The starting design was a 90-residue minibinder that, as modelled, laid two helices against a methylated-DNA--[protein]-cysteine S-methyltransferase from Alphaproteobacteria.

The target sequence: MNTIYNNTCIVKTKIGNFLIEIKNNKISKIFPTNTNETLPVKVAVFRLVKKEINFFLEGKITDFSFSTLLEGTNFQKKVWAIIKKIKYGKTSSYLDIANKINSSPRAVGRACSKNKCLFIVPCHRVIYSNGSIGEYVLGNNIKRYLLKMEKN

The starting binder: MRFEFSGSGGSAKEREVLNELIEDFLEYLEELREMRRSGELRDDDAIRFLVSEFMDLALRIVEKHFGRDAAEALRSVMEREARRFYRSLR

Predicted structure:
Amino acid sequence: MNTIYNNTCIVKTKIGNFLIEIKNNKISKIFPTNTNETLPVKVAVFRLVKKEINFFLEGKITDFSFSTLLEGTNFQKKVWAIIKKIKYGKTSSYLDIANKINSSPRAVGRACSKNKCLFIVPCHRVIYSNGSIGEYVLGNNIKRYLLKMEKN
Amino acid sequence: MRFEFSGSGGSAKEREVLNELIEDFLEYLEELREMRRSGELRDDDAIRFLVSEFMDLALRIVEKHFGRDAAEALRSVMEREARRFYRSLR
């Protein structure tokens, strides 16, 4: 029996399909895909990761229980670590994050655009200090949906 | 099928999550049974591992989000259904 998995699967959600990559039982990627095919997966970790993502997008849970393996530059990982601490229903600004790591809001925004592990690294919770929502990997309509879902 | 909780524990969201996990668990057990019948999965130790892996992960999700009491309620149901499942494999 193999308890360590390095594989991908596709989860169908109400906001689109996402490819999930797992390395050494850690989630390394969640990002959009055009593929509709979802293969049955007998491995429980993939089944329950898919279920947890949908519970989140349906507003039924507020956090995630699976570990992540975030791959990127040292700067990207610094940004993503701060973003991961932004609690459900809360936001931070690009400026506030930039100040914490002695960087610029533009550089923080670029790191957000490179987020490979959507939802678990909640870049949708990063907005401008004036309250406008900014850009999002999945587009501004989905960013507005996620922010509104989290306030309920 | 809907899981019924003793007492009034938890929110509506908690009950929905618990019920969906139980339904998914029952579907998973049926998938494992069909794989055993077809010969795709013949090793009973492998089947027991897969069942316990699902249960462990589902309990982790529920404990993380809704606490220990909710996880123990889920554990009670899944252990009962797992015992029924193992008997049906004989």

The site was a target helix spanning A44 to F55, plus its flanking loops. The binder's first helix set V17 and L21 against target F55 and offered acidic side chains to target R47 and K60. Its second helix brought F54, L57 and I61 around target L48, while binder H65 reached the loop around target D63. All the structures and effects described here were computed, with outcomes judged at the predicted interface, and none was measured. Each variant was built on the baseline, meaning the best design up to that point.

We begin with E20L+A46E+L57M+F66H, for which predicted binding went down sharply. Binder L20 gave up the glutamate's salt bridge to target K60, and H66 lost the phenylalanine's contact with target I61. On the other hand, E46 gained a salt bridge to target K42, and M57 kept the leucine's partners while reaching target F66. The losses may have outweighed the additions, but no single substitution could be blamed.

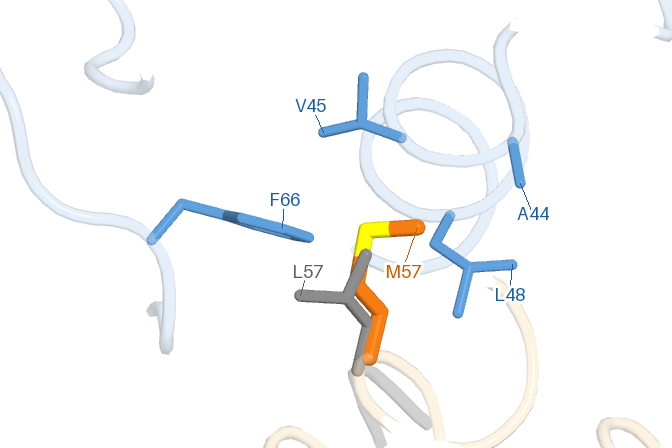
L57M beside target A44, V45, L48 and F66, with the old side chain gray, the new one orange and target residues blue. In every panel, a dashed line is a polar contact in that particular model; a bond that most other predictions lack is treated as absent in the text.

The computed outcome for I61E, against the baseline, was a large loss. The binder's isoleucine had nestled among target L48, E52 and F66. Glutamate kept only E52, placing one negative charge beside another. Binder A58 picked up contact with target L48, but that was probably poor compensation for putting a charge into a largely greasy patch.

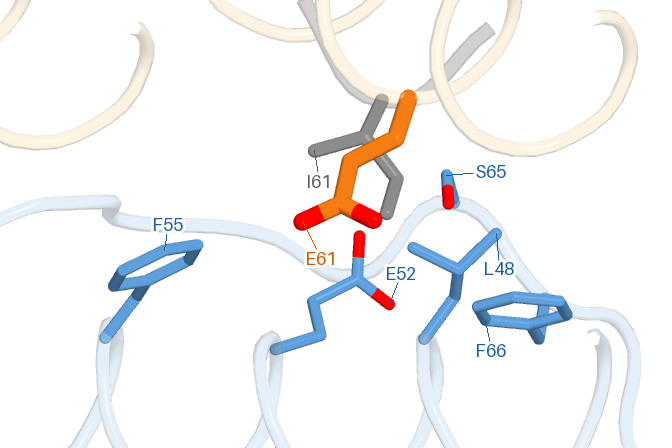
I61E with target L48, E52, F55, S65 and F66.

E53Y underperformed the baseline in the prediction. Glutamate and tyrosine both rested against target A44, so the larger ring found no new partner. The contacts did not explain the decline.

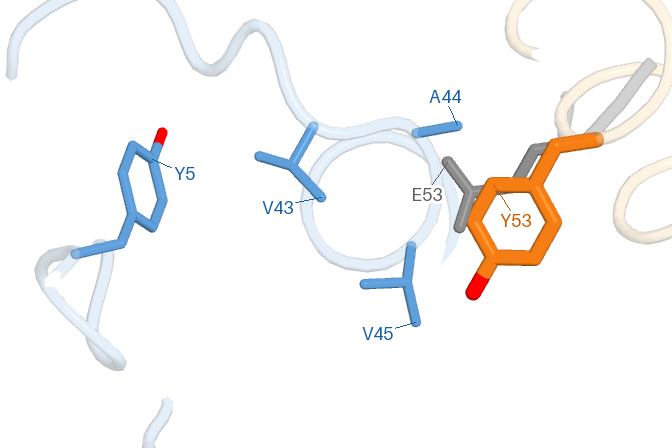
E53Y with target Y5, V43, A44 and V45.

With V17W, predicted binding deteriorated badly. Valine had touched target F55 and K60, whereas tryptophan touched target K51, F55 and I61. Its neighbours shifted too: binder L21 left target F55 for K51, and binder D24 switched its salt bridge from target R47 to K51. The bulky ring seemed to have disturbed the seating of the first helix.

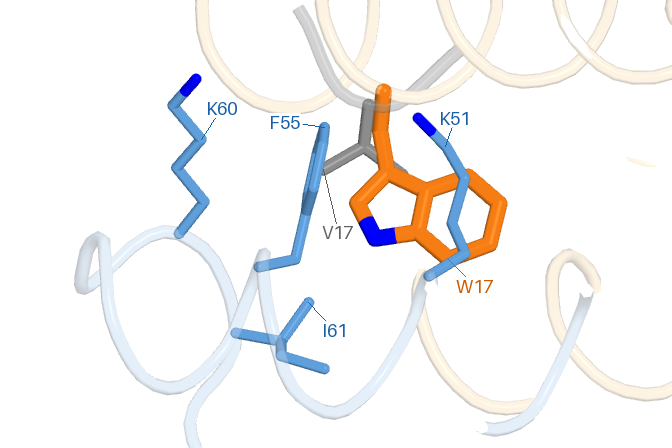
V17W with target K51, F55, K60 and I61.

The modelled grip of the M35E variant neither tightened nor loosened appreciably. Glutamate preserved the methionine's contact with target K42 and added a salt bridge to it. Such pairs often earn little when water competes for both charges, which may have been the case here. The binder kept M35.

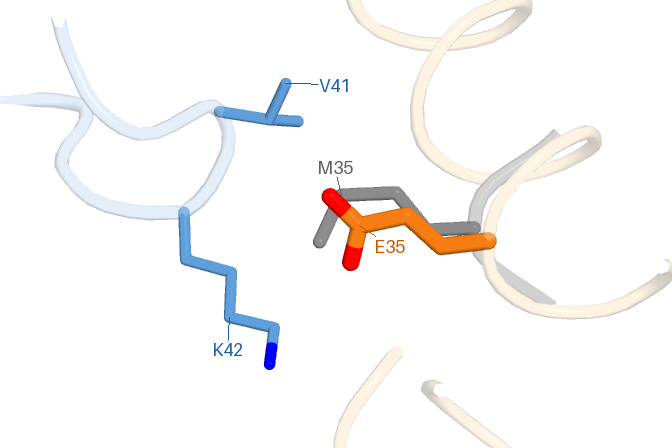
M35E with target V41 and K42.

The predicted binding of L21N+A46V+L57N+I61L fell far below the baseline. The complex could not be modelled reliably, so there were no new contacts to read. Binder L21 had covered target F55, and L57 had covered target A44, V45 and L48. Replacing both with polar asparagine plausibly weakened the hydrophobic face, although their effects could not be separated from the other two substitutions.

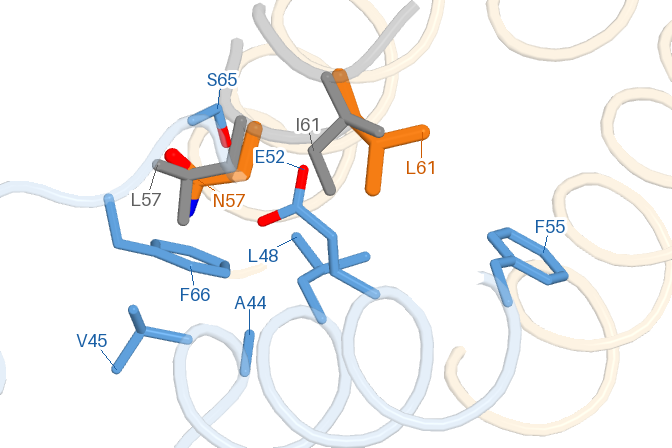
I61L and L57N with target A44, V45, L48, E52, F55, S65 and F66.

For E14Q, predicted binding went up. Neither side chain made lasting contact with the target, though a hydrogen bond appeared elsewhere, between binder E53 and target Y5. Removing a charge from the first helix may have acted indirectly, but the mechanism was unclear. E14Q entered the baseline.

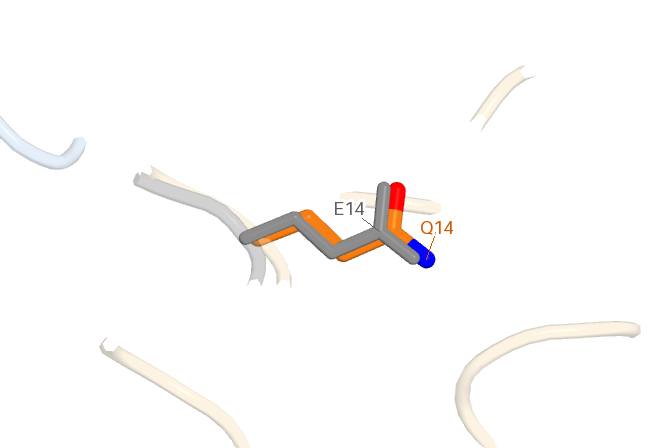
E14Q, with no target residue near enough to be drawn.

The computed result for Y28F, relative to this new baseline, was a loss. Both rings leaned on target R47, and the distant bond from binder E53 to target Y5 disappeared. The tyrosine hydroxyl had bonded to the backbone of target K42 in the starting design, but did not in this baseline, so its removal offered no simple explanation.

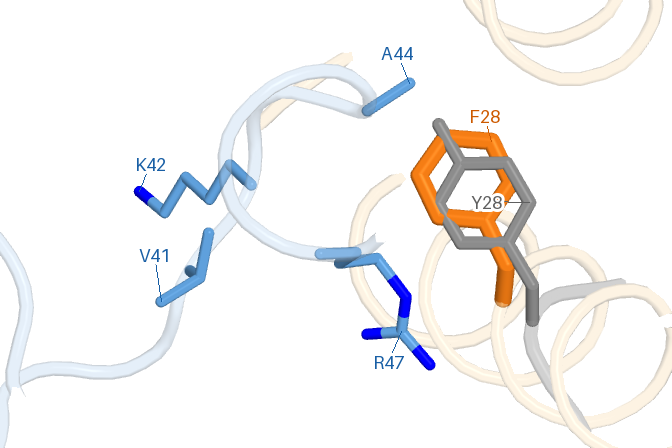
Y28F with target V41, K42, A44 and R47.

H65Y was predicted to underperform the baseline by a wide margin. Histidine had hydrogen-bonded to target E52 and the backbone of target D63. Tyrosine dropped the E52 bond and engaged the backbone of target D63, F64 and S65. Meanwhile binder I61 parted from target F66, and binder F66 from target I61. The larger ring may have won its hydrogen bonds at the expense of nearby packing.

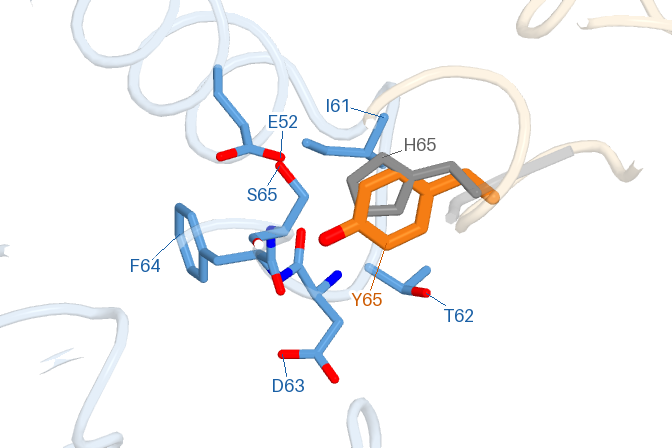
H65Y with target E52, I61, T62, D63, F64 and S65.

With I61W, expected binding deteriorated steeply. Tryptophan hydrogen-bonded to target E52 and S65 and reached target F55 and I61. Yet it abandoned the isoleucine's contact with target L48, and binder F54 and L57 lost that residue too. Apparently the ring was too big to let the second helix settle over L48.

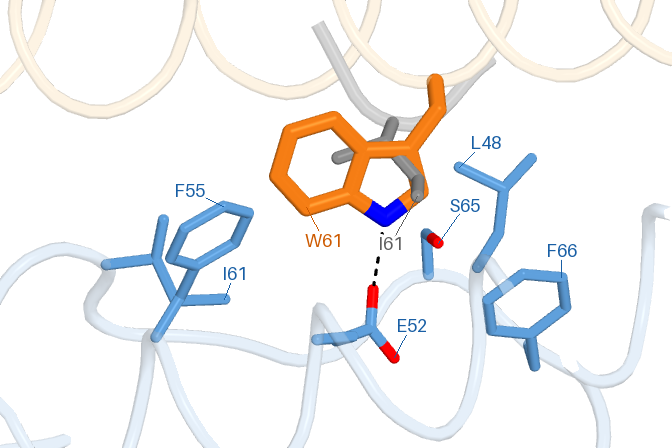
I61W with target L48, E52, F55, I61, S65 and F66.

The modelled grip of E16L+E20D+L57V+A58I loosened greatly. Binder positions 16 and 20 both lost their salt bridges to target K60, with D20 pairing with target K51 instead. Binder V57 reached target F66 but let go of A44 and V45, while I58 pressed on target L48, which alanine had only grazed. Two β-branched residues side by side may also have strained the helix, though no cause was isolated.

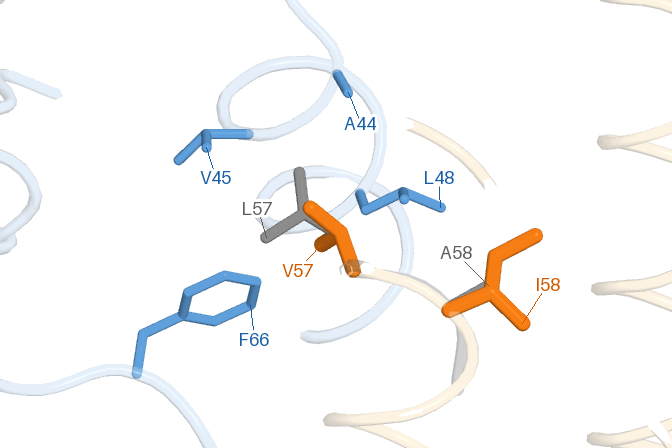
L57V and A58I with target A44, V45, L48 and F66.

The predicted binding of F66Y fell short of the baseline. The binder's phenylalanine had lain against target I61, whereas tyrosine hydrogen-bonded to the backbone of target K60. Binder K13 also lost its side-chain contact with target K60, and binder H65 lost target F64. Exchanging hydrophobic contact for a polar bond looked like a poor trade here.

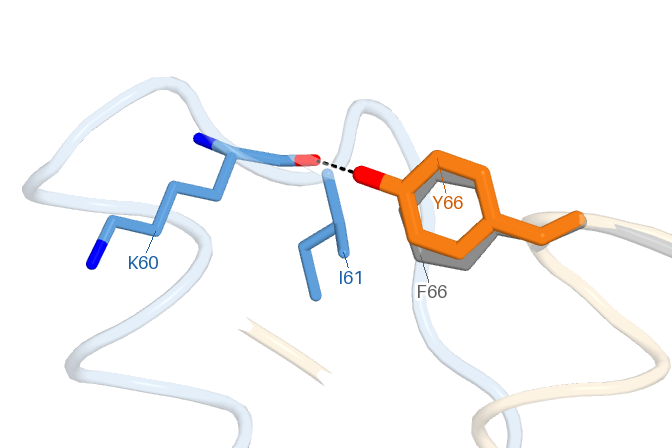
F66Y with target K60 and I61.

For L50F, computed binding stayed about where it was. Both side chains touched target K42. Binder Y28 regained its contact and backbone hydrogen bond with that lysine while binder M35 lost touch with it, suggesting a roughly even exchange. The substitution was not kept.

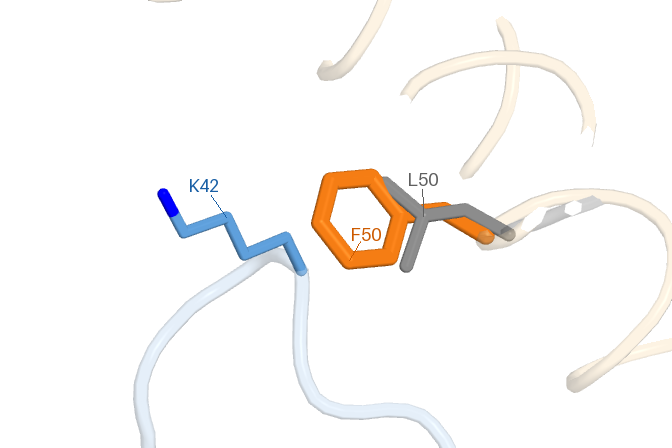
L50F with target K42.

The predicted outcome for H65N was a gain over the baseline. Asparagine gave up target E52 and F64, but kept the backbone bond to target D63 and added one to the backbone of T62. Binder Y28 also re-engaged target K42. Several contacts went, including the salt bridge from binder K64 to target D63 and the bond from binder E53 to target Y5. Since tyrosine and asparagine both lost E52, their opposite outcomes more likely reflected size, with the compact amide fitting the loop better. H65N joined E14Q in the baseline.

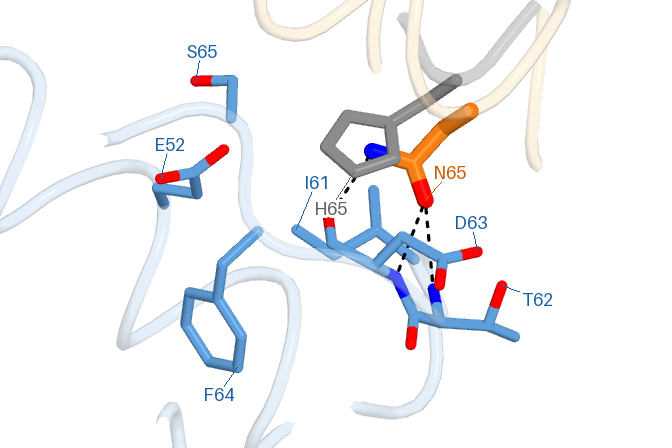
H65N with target E52, I61, T62, D63, F64 and S65.

E20D+Y28F+A46Y+L50Q outperformed that baseline in the prediction. Binder E20 had by then been bridging target K51 and K60, and aspartate kept only K51 of that pair. Binder F28 lost the hydrogen bond to the backbone of target K42 but added contact with A44. Binder Y46, where alanine had made no lasting contact, now bonded to that same backbone, and Q50 bonded to the backbone of target A44. Both also leaned on target K42, as did binder L32 and L41.

Y28F had been unfavorable alone and E20D had appeared in a losing set, so context seemed to matter. Perhaps Y46 took over the role of the missing hydroxyl, but no variant tested that separately. All four substitutions were kept.

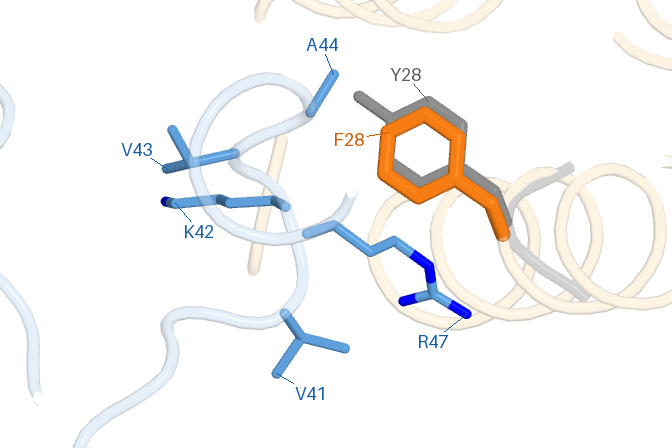
Y28F with target V41, K42, V43, A44 and R47.

The best design overall therefore carried E14Q+E20D+Y28F+A46Y+L50Q+H65N. It was predicted to bind far better than the start, with a confidently modelled interface.

Its sequence: MRFEFSGSGGSAKQREVLNDLIEDFLEFLEELREMRRSGELRDDDYIRFQVSEFMDLALRIVEKNFGRDAAEALRSVMEREARRFYRSLR

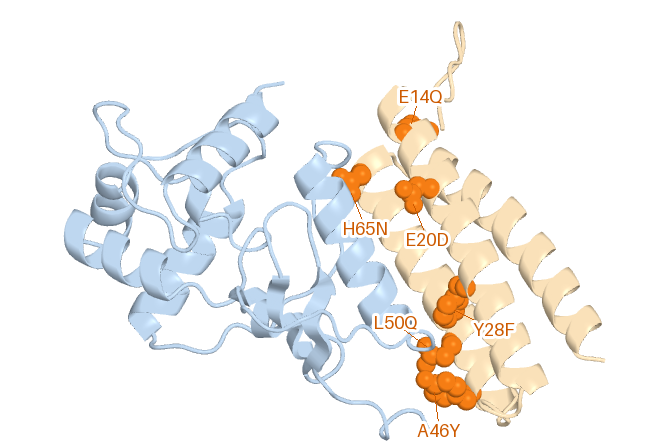
The whole final complex, with the target pale blue, the binder pale orange and the side chains that differ from the start as orange spheres.

For this target, the predictions favored a snug hydrophobic centre: binder V17 and L21 against target F55, binder F54 and L57 over target L48, a moderately sized aliphatic residue at binder position 61, and binder F66 against target I61. Around it, the best design paired binder D20 with target K51, and D24 and E31 with target R47. At the ends, the predictions favored polar groups meeting the target's backbone, from a small amide at binder position 65 and, as part of a set, from Y46 and Q50 alongside F28. They also preferred neutral glutamine to glutamate at binder position 14.

They disfavored tryptophan at binder positions 17 and 61, an acid at 61, and tyrosine at 53, 65 and 66. Extra hydrogen bonds tended not to pay when they displaced the hydrophobic packing around target L48 and I61.